The target was a TIGR02301 family protein from Sphingomonadaceae. Its binding site spanned several helices and loops, with hydrophobic patches bordered by polar and charged side chains.

Target sequence: MGKFGKFLAVTAALFGVAAPASAQILFYPPDLESAPVNGDEQGLFVPQMVGGTPEDIRANLIWNLRSSLNVAALNCQFWPSVMSVDNYNAILTHHADELNAAYEGLKSYFRRTAGRQWQSTMDEYTTTMYQSYVRVGSQRTFCTTAAQAARDALAQPKGQLYLAAQNNMRAMRSSLISYSDATMPYHEPVPLPAIPRLDNACWRGDSYDTRRC

Starting design, a 75-residue helical minibinder: MDNEEIMEKLAEILKGYPSERTLIIYWAIQDLLINYDERQEELIKFVKKLEKEKDREKVMELLEEVIEMYKESEE

Predicted starting complex, target first:
Amino acid sequence: MGKFGKFLAVTAALFGVAAPASAQILFYPPDLESAPVNGDEQGLFVPQMVGGTPEDIRANLIWNLRSSLNVAALNCQFWPSVMSVDNYNAILTHHADELNAAYEGLKSYFRRTAGRQWQSTMDEYTTTMYQSYVRVGSQRTFCTTAAQAARDALAQPKGQLYLAAQNNMRAMRSSLISYSDATMPYHEPVPLPAIPRLDNACWRGDSYDTRRC
Amino acid sequence: MDNEEIMEKLAEILKGYPSERTLIIYWAIQDLLINYDERQEELIKFVKKLEKEKDREKVMELLEEVIEMYKESEE
């Protein structure tokens, strides 16, 4: 009985041209390569992690997500609708423990692989990672992709931030490539990540708490 | 007013009401606009109502009403 699903499908089929103009990229984002990633894909992340354990690879993946959303918080403020600062701050609060664990995981990796030079090696590595998101060719596409990734991240329970990173980091890397609106794929609604449950039972005041629902 | 303009005006209002809950309500409005074209005029009126409201408690009451709209749409 999904009025939502049936109506959406019929509307998309019958009124594909009725969607607002391409300026509506917030609602009809480009269809980027978005297959989930494990985090060890060759040539995808900059810098490339060499010889990481599965735990190192996950820490690296989470820190890539954090770095990309940090860049979005700084670079997407021209576009209030993507909520880039609010998104980043909410993620830092909601996923604080997992982000701290990812940072400590990277320290552990560099202590194992770079010896006495571990701190300077890690500093160069993480600076390069951050800078890899700063030089974007298509600023609007990057900003909407970051908003989708942030939305997915906030919907994840504490301890599950890595799932949002797996789901979104291919699209984030793809968004760094220069596109024009004229080359965007077919205008149909792309499913956006689910939002957190709005049931009052899931909330402790203004804070989402998945343990309560 | 188109959907992107609705969200832009709402984002400007929410600068005064930063919280995880108001952020999620913002996205619930985005979902309503994506999935229910017929709600656009209703949400335009809602945003205009928010723009005029100066009482912070009443702004929060109006934002919380979105939760009922969203639950109705999911049924």

All structures and binding outcomes here were computed, and none was measured in the lab. At the start, the binder's second helix supplied most of the interface, with helix 1 lying against target Phe27 and Ser81, and helix 4 against target Leu198. Each round changed the working design, meaning the best binder up to that point.

## Round 1: I24L+I67V

Binder Ile24, in helix 2, sat against target Ile195, Pro196, Leu198 and Trp203, while Ile67 in binder helix 4 also touched Leu198. With I24L+I67V, the binder was expected to bind more tightly, and both changes were kept. Leu24 gave up target Leu198 but reached Leu154 and Ala155, and Val67 retained its predecessor's contact. Leucine may have bridged this hydrophobic patch better, though neither change was tested alone.

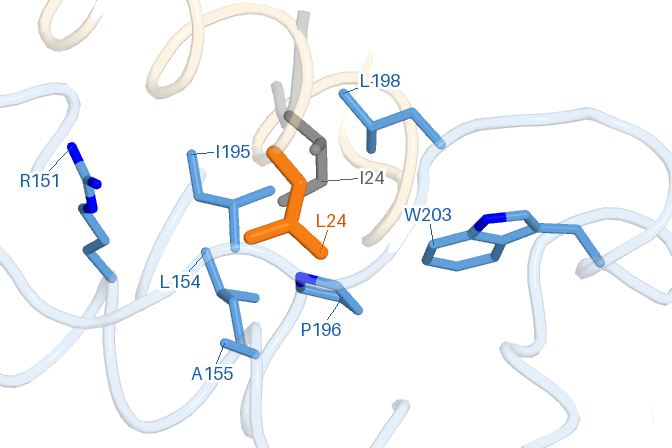
I24L near target Leu154, Ala155 and Trp203, with the old side chain gray, the new one orange and target residues blue. In every panel, a dashed line is a polar contact in that particular model; a bond that most other predictions lack is treated as absent in the text.

## Round 2: M7H+Y26S

Met7 in binder helix 1 touched target Leu26 and Phe27. Binder Tyr26, in helix 2, hydrogen-bonded to the target's Ser81 backbone and leaned on its Met83. In this binder, M7H+Y26S was predicted to reduce binding sharply and was dropped. No reliable bound arrangement emerged, perhaps because two polar replacements removed too much hydrophobic surface.

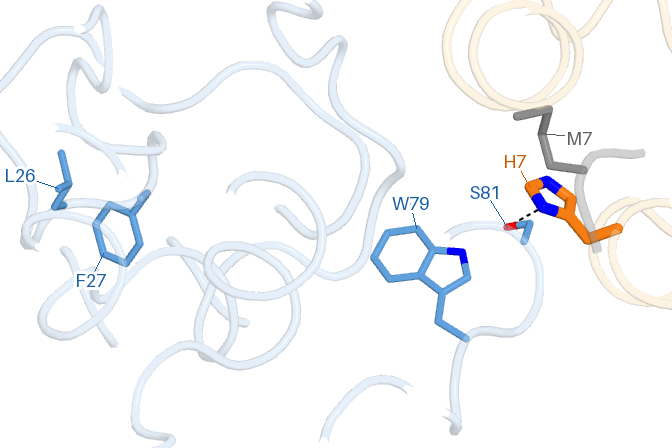
M7H with target Leu26, Phe27, Trp79 and Ser81.

## Round 3: L24I+E64T

Binder Leu24 spanned target Leu154, Ala155, Ile195, Pro196 and Trp203, whereas Glu64 in helix 4 only grazed target Asn200. The sequence containing L24I+E64T bound far more loosely in the prediction and was discarded. Ile24 held only target Pro196 and Trp203, and Thr64 made no lasting contact. This again suggested that leucine's branching fitted better, although E64T may have shared the blame.

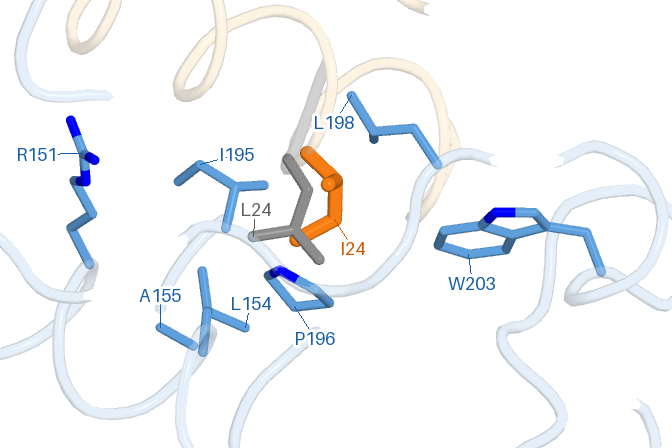
L24I with target Leu154, Ile195, Pro196 and Trp203.

## Round 4: N3S+Y26E

Asn3 in binder helix 1 rested on target Phe27, and binder Tyr26 engaged target Ser81 and Met83. The N3S+Y26E variant showed greatly reduced predicted binding and was set aside. The binder shifted, and its Ser3 and Met7 lay out of contact with target Phe27. Glu26 still touched target Met83 but lost the Ser81 hydrogen bond and sat near target Asp86, where like charges probably repelled.

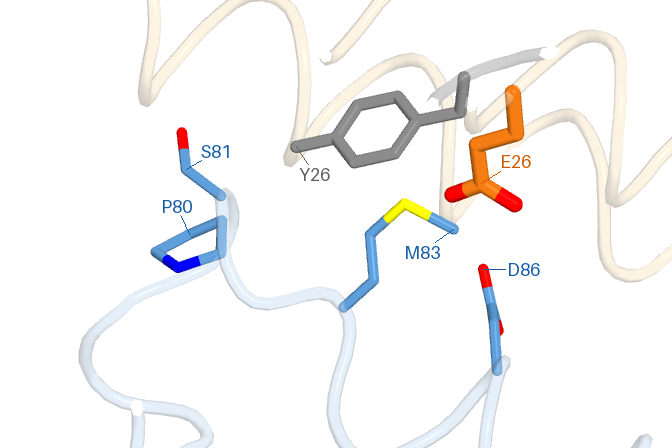
Y26E with target Ser81, Met83 and Asp86.

## Round 5: R21N

Arg21 in binder helix 2 hydrogen-bonded to the target's Leu198 backbone and lay against its Trp203. The computed outcome of R21N was a large loss of binding, so arginine stayed. The variant could not be placed on the target with confidence. Asparagine was probably too short to cover the aromatic ring and reach the backbone.

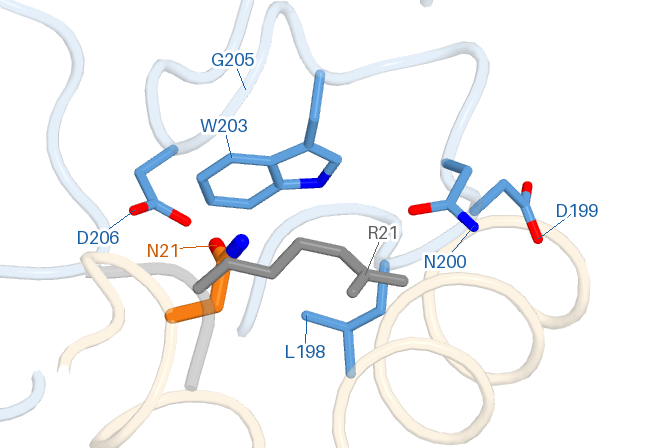
R21N, overlaid on the working design's pose, with target Leu198 and Trp203.

## Round 6: I25H

Ile25 in binder helix 2 touched target Leu198. I'd call I25H a predicted loser for binding, and it was not kept. His25 retained that contact and added target Trp203, but binder Arg21 and Trp27 lost hydrogen bonds to target Leu198 and Arg151, respectively. The polar ring seemingly unsettled its neighbors more than the added contact repaid.

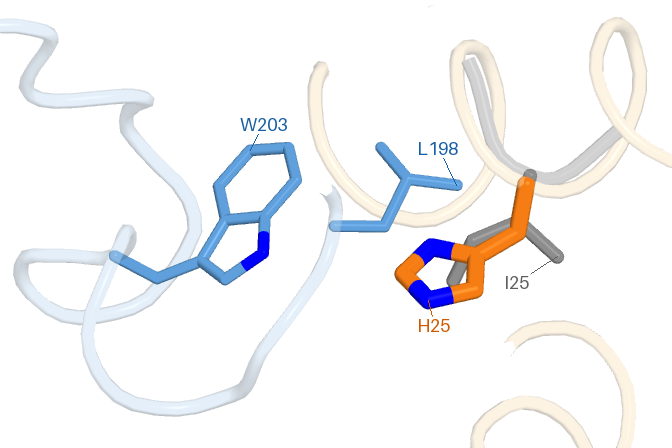
I25H with target Leu198 and Trp203.

## Round 7: S19Y

Ser19, in the binder loop before helix 2, hydrogen-bonded to target Asp206. With S19Y, the binder was expected to bind much less tightly, so serine remained. There was no dependable complex to inspect, but a bulky ring may not have fitted where the small hydroxyl did.

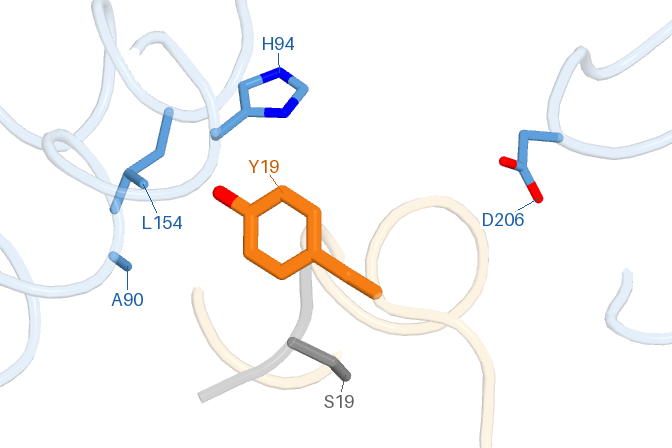
S19Y with target His94, Leu154 and Asp206.

## Round 8: E8K+V67A

Glu8 in binder helix 1 touched target Pro80 and hydrogen-bonded through its own backbone to target Ser81. Binder Val67 contacted target Leu198. In this binder, E8K+V67A reduced modelled binding severely and was rejected. No convincing pose formed, leaving it unclear whether the charge reversal, the smaller hydrophobic side chain or both were responsible.

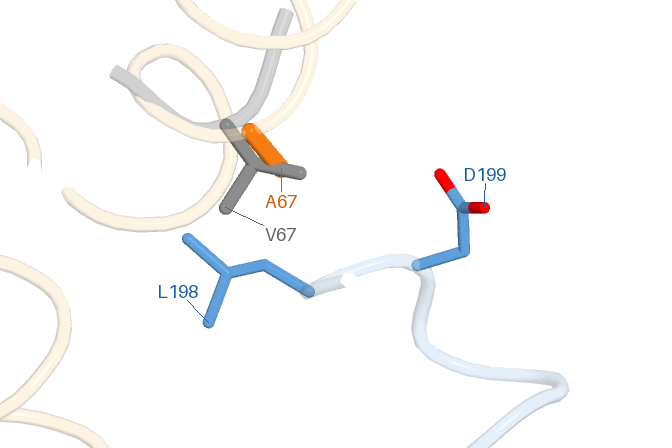
V67A, overlaid on the working design's pose, with target Leu198 and Asp199.

## Round 9: I13L+P18I

Ile13 in binder helix 1 had no consistent target contact, and Pro18 in the following loop just brushed target Ala90. The sequence containing I13L+P18I was predicted to bind more tightly and became the working design. Leu13 stayed off the interface, while Ile18 settled against target Asp86. That contact, or a loop freed from proline's constraint, may have helped, but so may altered packing around Leu13.

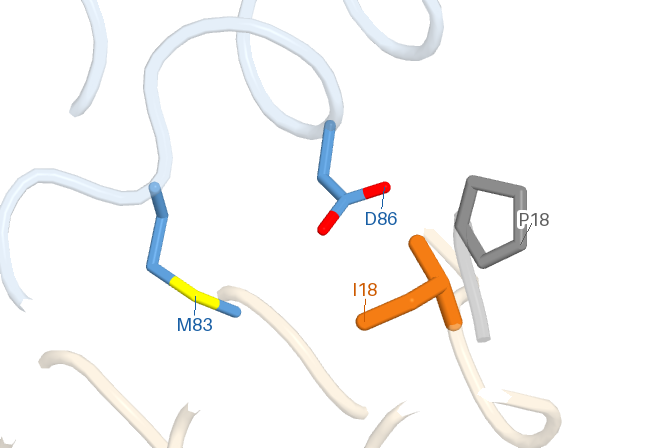
P18I with target Met83 and Asp86.

## Round 10: R21K+I34E

Binder Arg21 bonded to the target's Leu198 backbone and touched its Asn200 and Trp203. Farther along binder helix 2, Ile34 met target Phe27 and Pro189. The R21K+I34E variant showed reduced computed binding and was dropped. Lys21 still touched target Trp203 but traded the backbone bond for one to Asn200, and Glu34 made no stable contact. Either the trade or the lost hydrophobic packing could explain the decline.

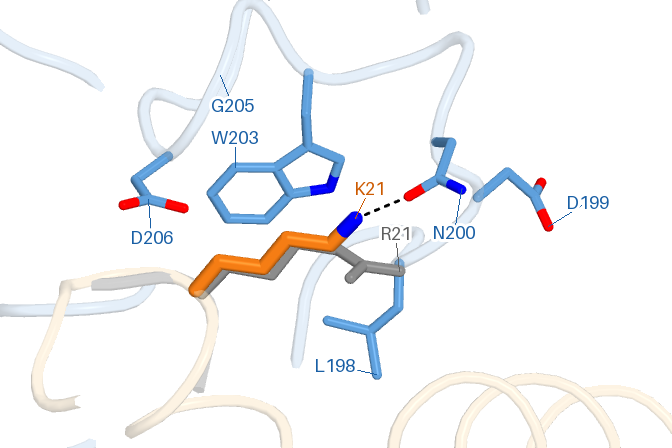
R21K with target Leu198, Asn200 and Trp203.

## Round 11: E20R

Glu20, at the start of binder helix 2, hydrogen-bonded to target His94 and touched target Trp203. The predicted outcome of E20R was a gain in binding, and it joined the working design. Arg20 kept both partners and added hydrogen bonds to the target backbone at Leu154, Ala155, Gln156 and Asp206. The likely reason was that arginine's long side chain can donate hydrogen bonds to carbonyl oxygens, which glutamate's cannot.

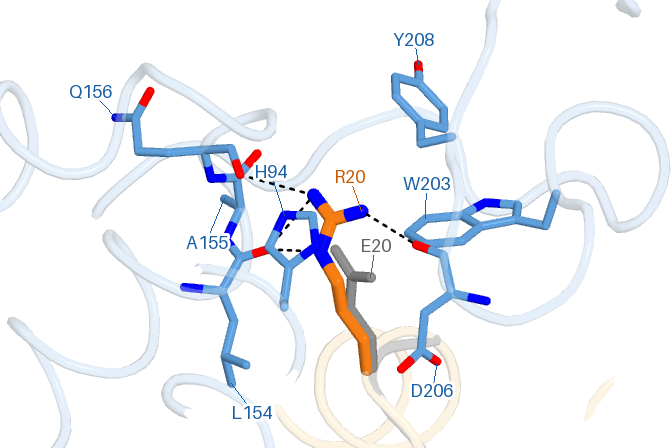
E20R with target His94, Leu154, Ala155, Gln156 and Asp206.

## Round 12: A11I+W27V

Ala11 in binder helix 1 nestled against target Pro80 and Met83. Binder Trp27, midway along helix 2, touched target Leu26, Val82, Met83, Ala147 and Arg151 and hydrogen-bonded to Asn87. I'd call A11I+W27V a heavy loser for predicted binding, and it went no further. The bound position was uncertain. Valine may have left a cavity, isoleucine may have crowded a tight spot, or both.

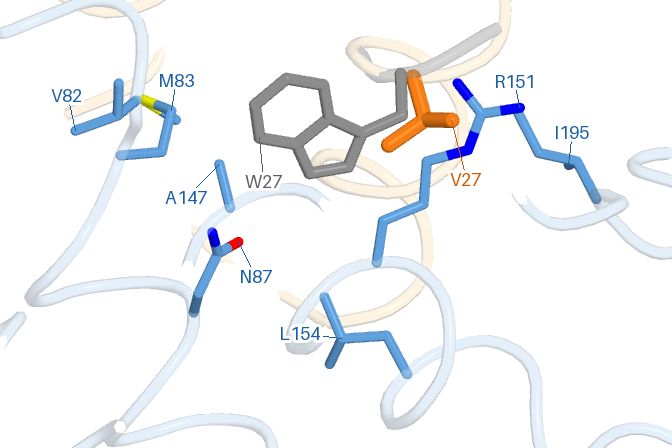
W27V, overlaid on the working design's pose, with target Met83, Asn87 and Arg151.

## Round 13: S19H+L23Y

Binder Ser19 now only skimmed target Asp206, while Leu23 in helix 2 lay against target Asp86 and Leu154. With S19H+L23Y, the binder was expected to bind less tightly, so neither change was kept. His19 remained marginal, and Tyr23 exchanged target Asp86 for Met83. The ring may have suited this space less well, though the histidine could also have mattered.

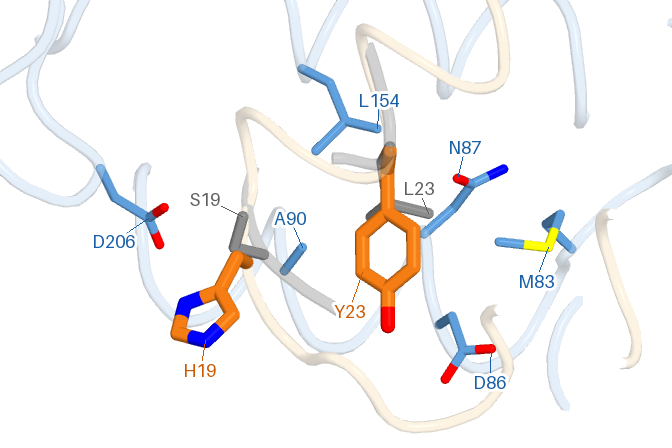
S19H+L23Y with target Met83, Asp86, Leu154 and Asp206.

## Round 14: I18F

Ile18 in the binder loop rested on target Asp86. In this binder, I18F did not appreciably alter predicted binding, and isoleucine stayed. Phe18 kept that contact and reached target Met83, which binder Ala11 stopped touching. Gains and losses around the larger side chain may have cancelled.

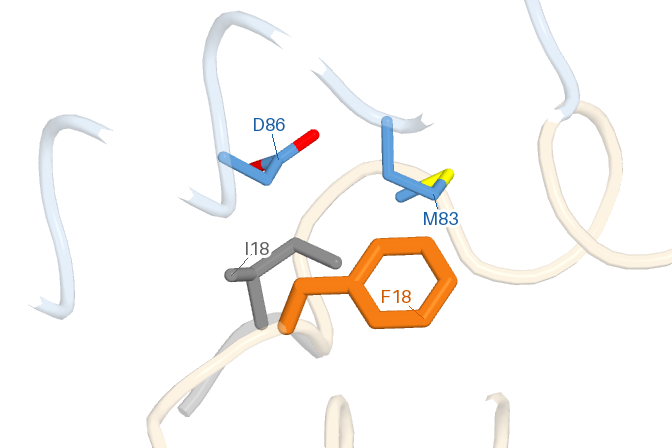
I18F with target Met83 and Asp86.

## Round 15: L23F

Binder Leu23 contacted target Asp86 and Leu154, one helical turn from binder Trp27. The sequence containing L23F was modelled as binding far more loosely and was discarded. Phe23 left target Asp86 for Met83 and Asn87, the very residues with which Trp27 lost contact. The new ring probably competed with the tryptophan for space.

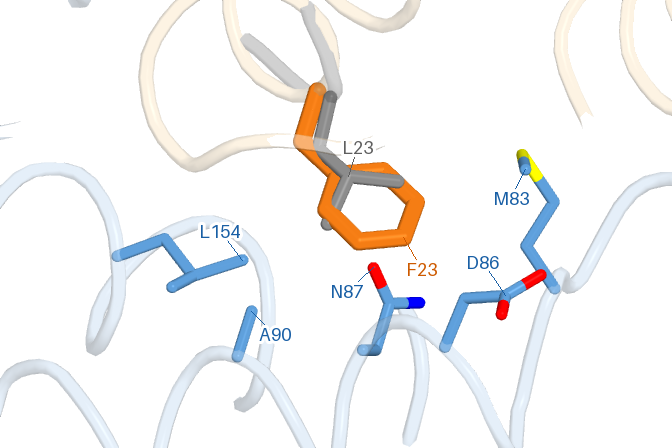
L23F with target Met83, Asp86, Asn87 and Leu154.

## Round 16: E8A+W27Y

Binder Glu8 bonded through its backbone to target Ser81, and binder Trp27 filled the space around target Met83, Asn87 and Arg151. The E8A+W27Y variant showed essentially unchanged predicted binding, so the working design stood. Ala8 kept the backbone bond, which needs no particular side chain. Tyr27 touched fewer residues but preserved the hydrogen bonds to target Asn87 and Arg151, suggesting that a smaller polar aromatic could suffice.

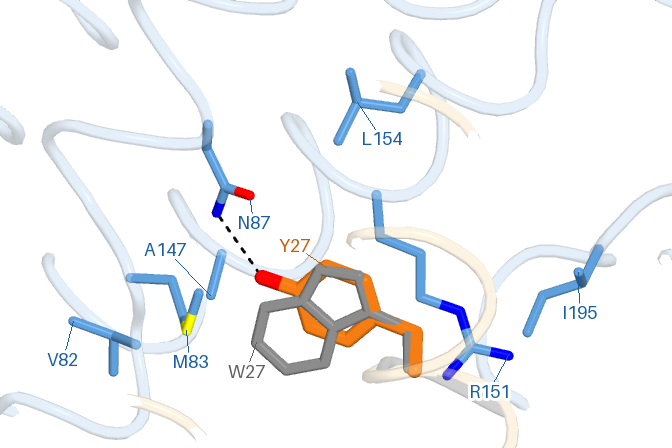
W27Y with target Met83, Asn87 and Arg151.

## The resulting design

The best design came from round 11 and carried I13L+P18I+E20R+I24L+I67V. It was predicted to bind far better than the starting design, with a confidently modelled interface.

Final sequence: MDNEEIMEKLAELLKGYISRRTLLIYWAIQDLLINYDERQEELIKFVKKLEKEKDREKVMELLEEVVEMYKESEE

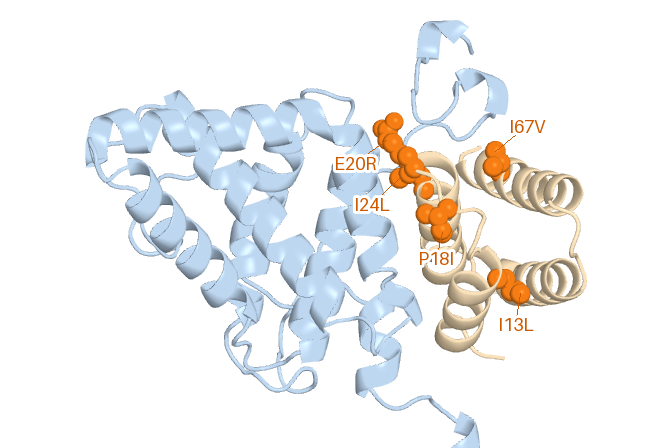
The whole final complex, with the target pale blue, the binder pale orange and side chains that differ from the start as orange spheres.

The predictions favored an interface carried by binder helix 2. Arginines at positions 20 and 21 paired backbone hydrogen bonding with packing on target Trp203. Leucines suited positions 23 and 24 beside target Leu154, and isoleucine suited position 25. Position 27 appeared to need an aromatic able to hydrogen-bond to target Asn87.

Around this core, the favored designs kept binder Tyr26 by target Ser81, binder Met7 and Ile34 on target Phe27, and hydrophobic side chains at binder positions 18 and 67, though that evidence came mostly from paired changes. The salt bridges from binder Asp31 and Lys71 to target Arg151 and Asp199 went untested.

The predictions argued against rings at binder positions 19 and 23, histidine at 25, a short side chain at 21 and, less certainly, negative charge near target Asp86. Added bulk deserved particular caution wherever it cost a neighbor its hydrogen bond.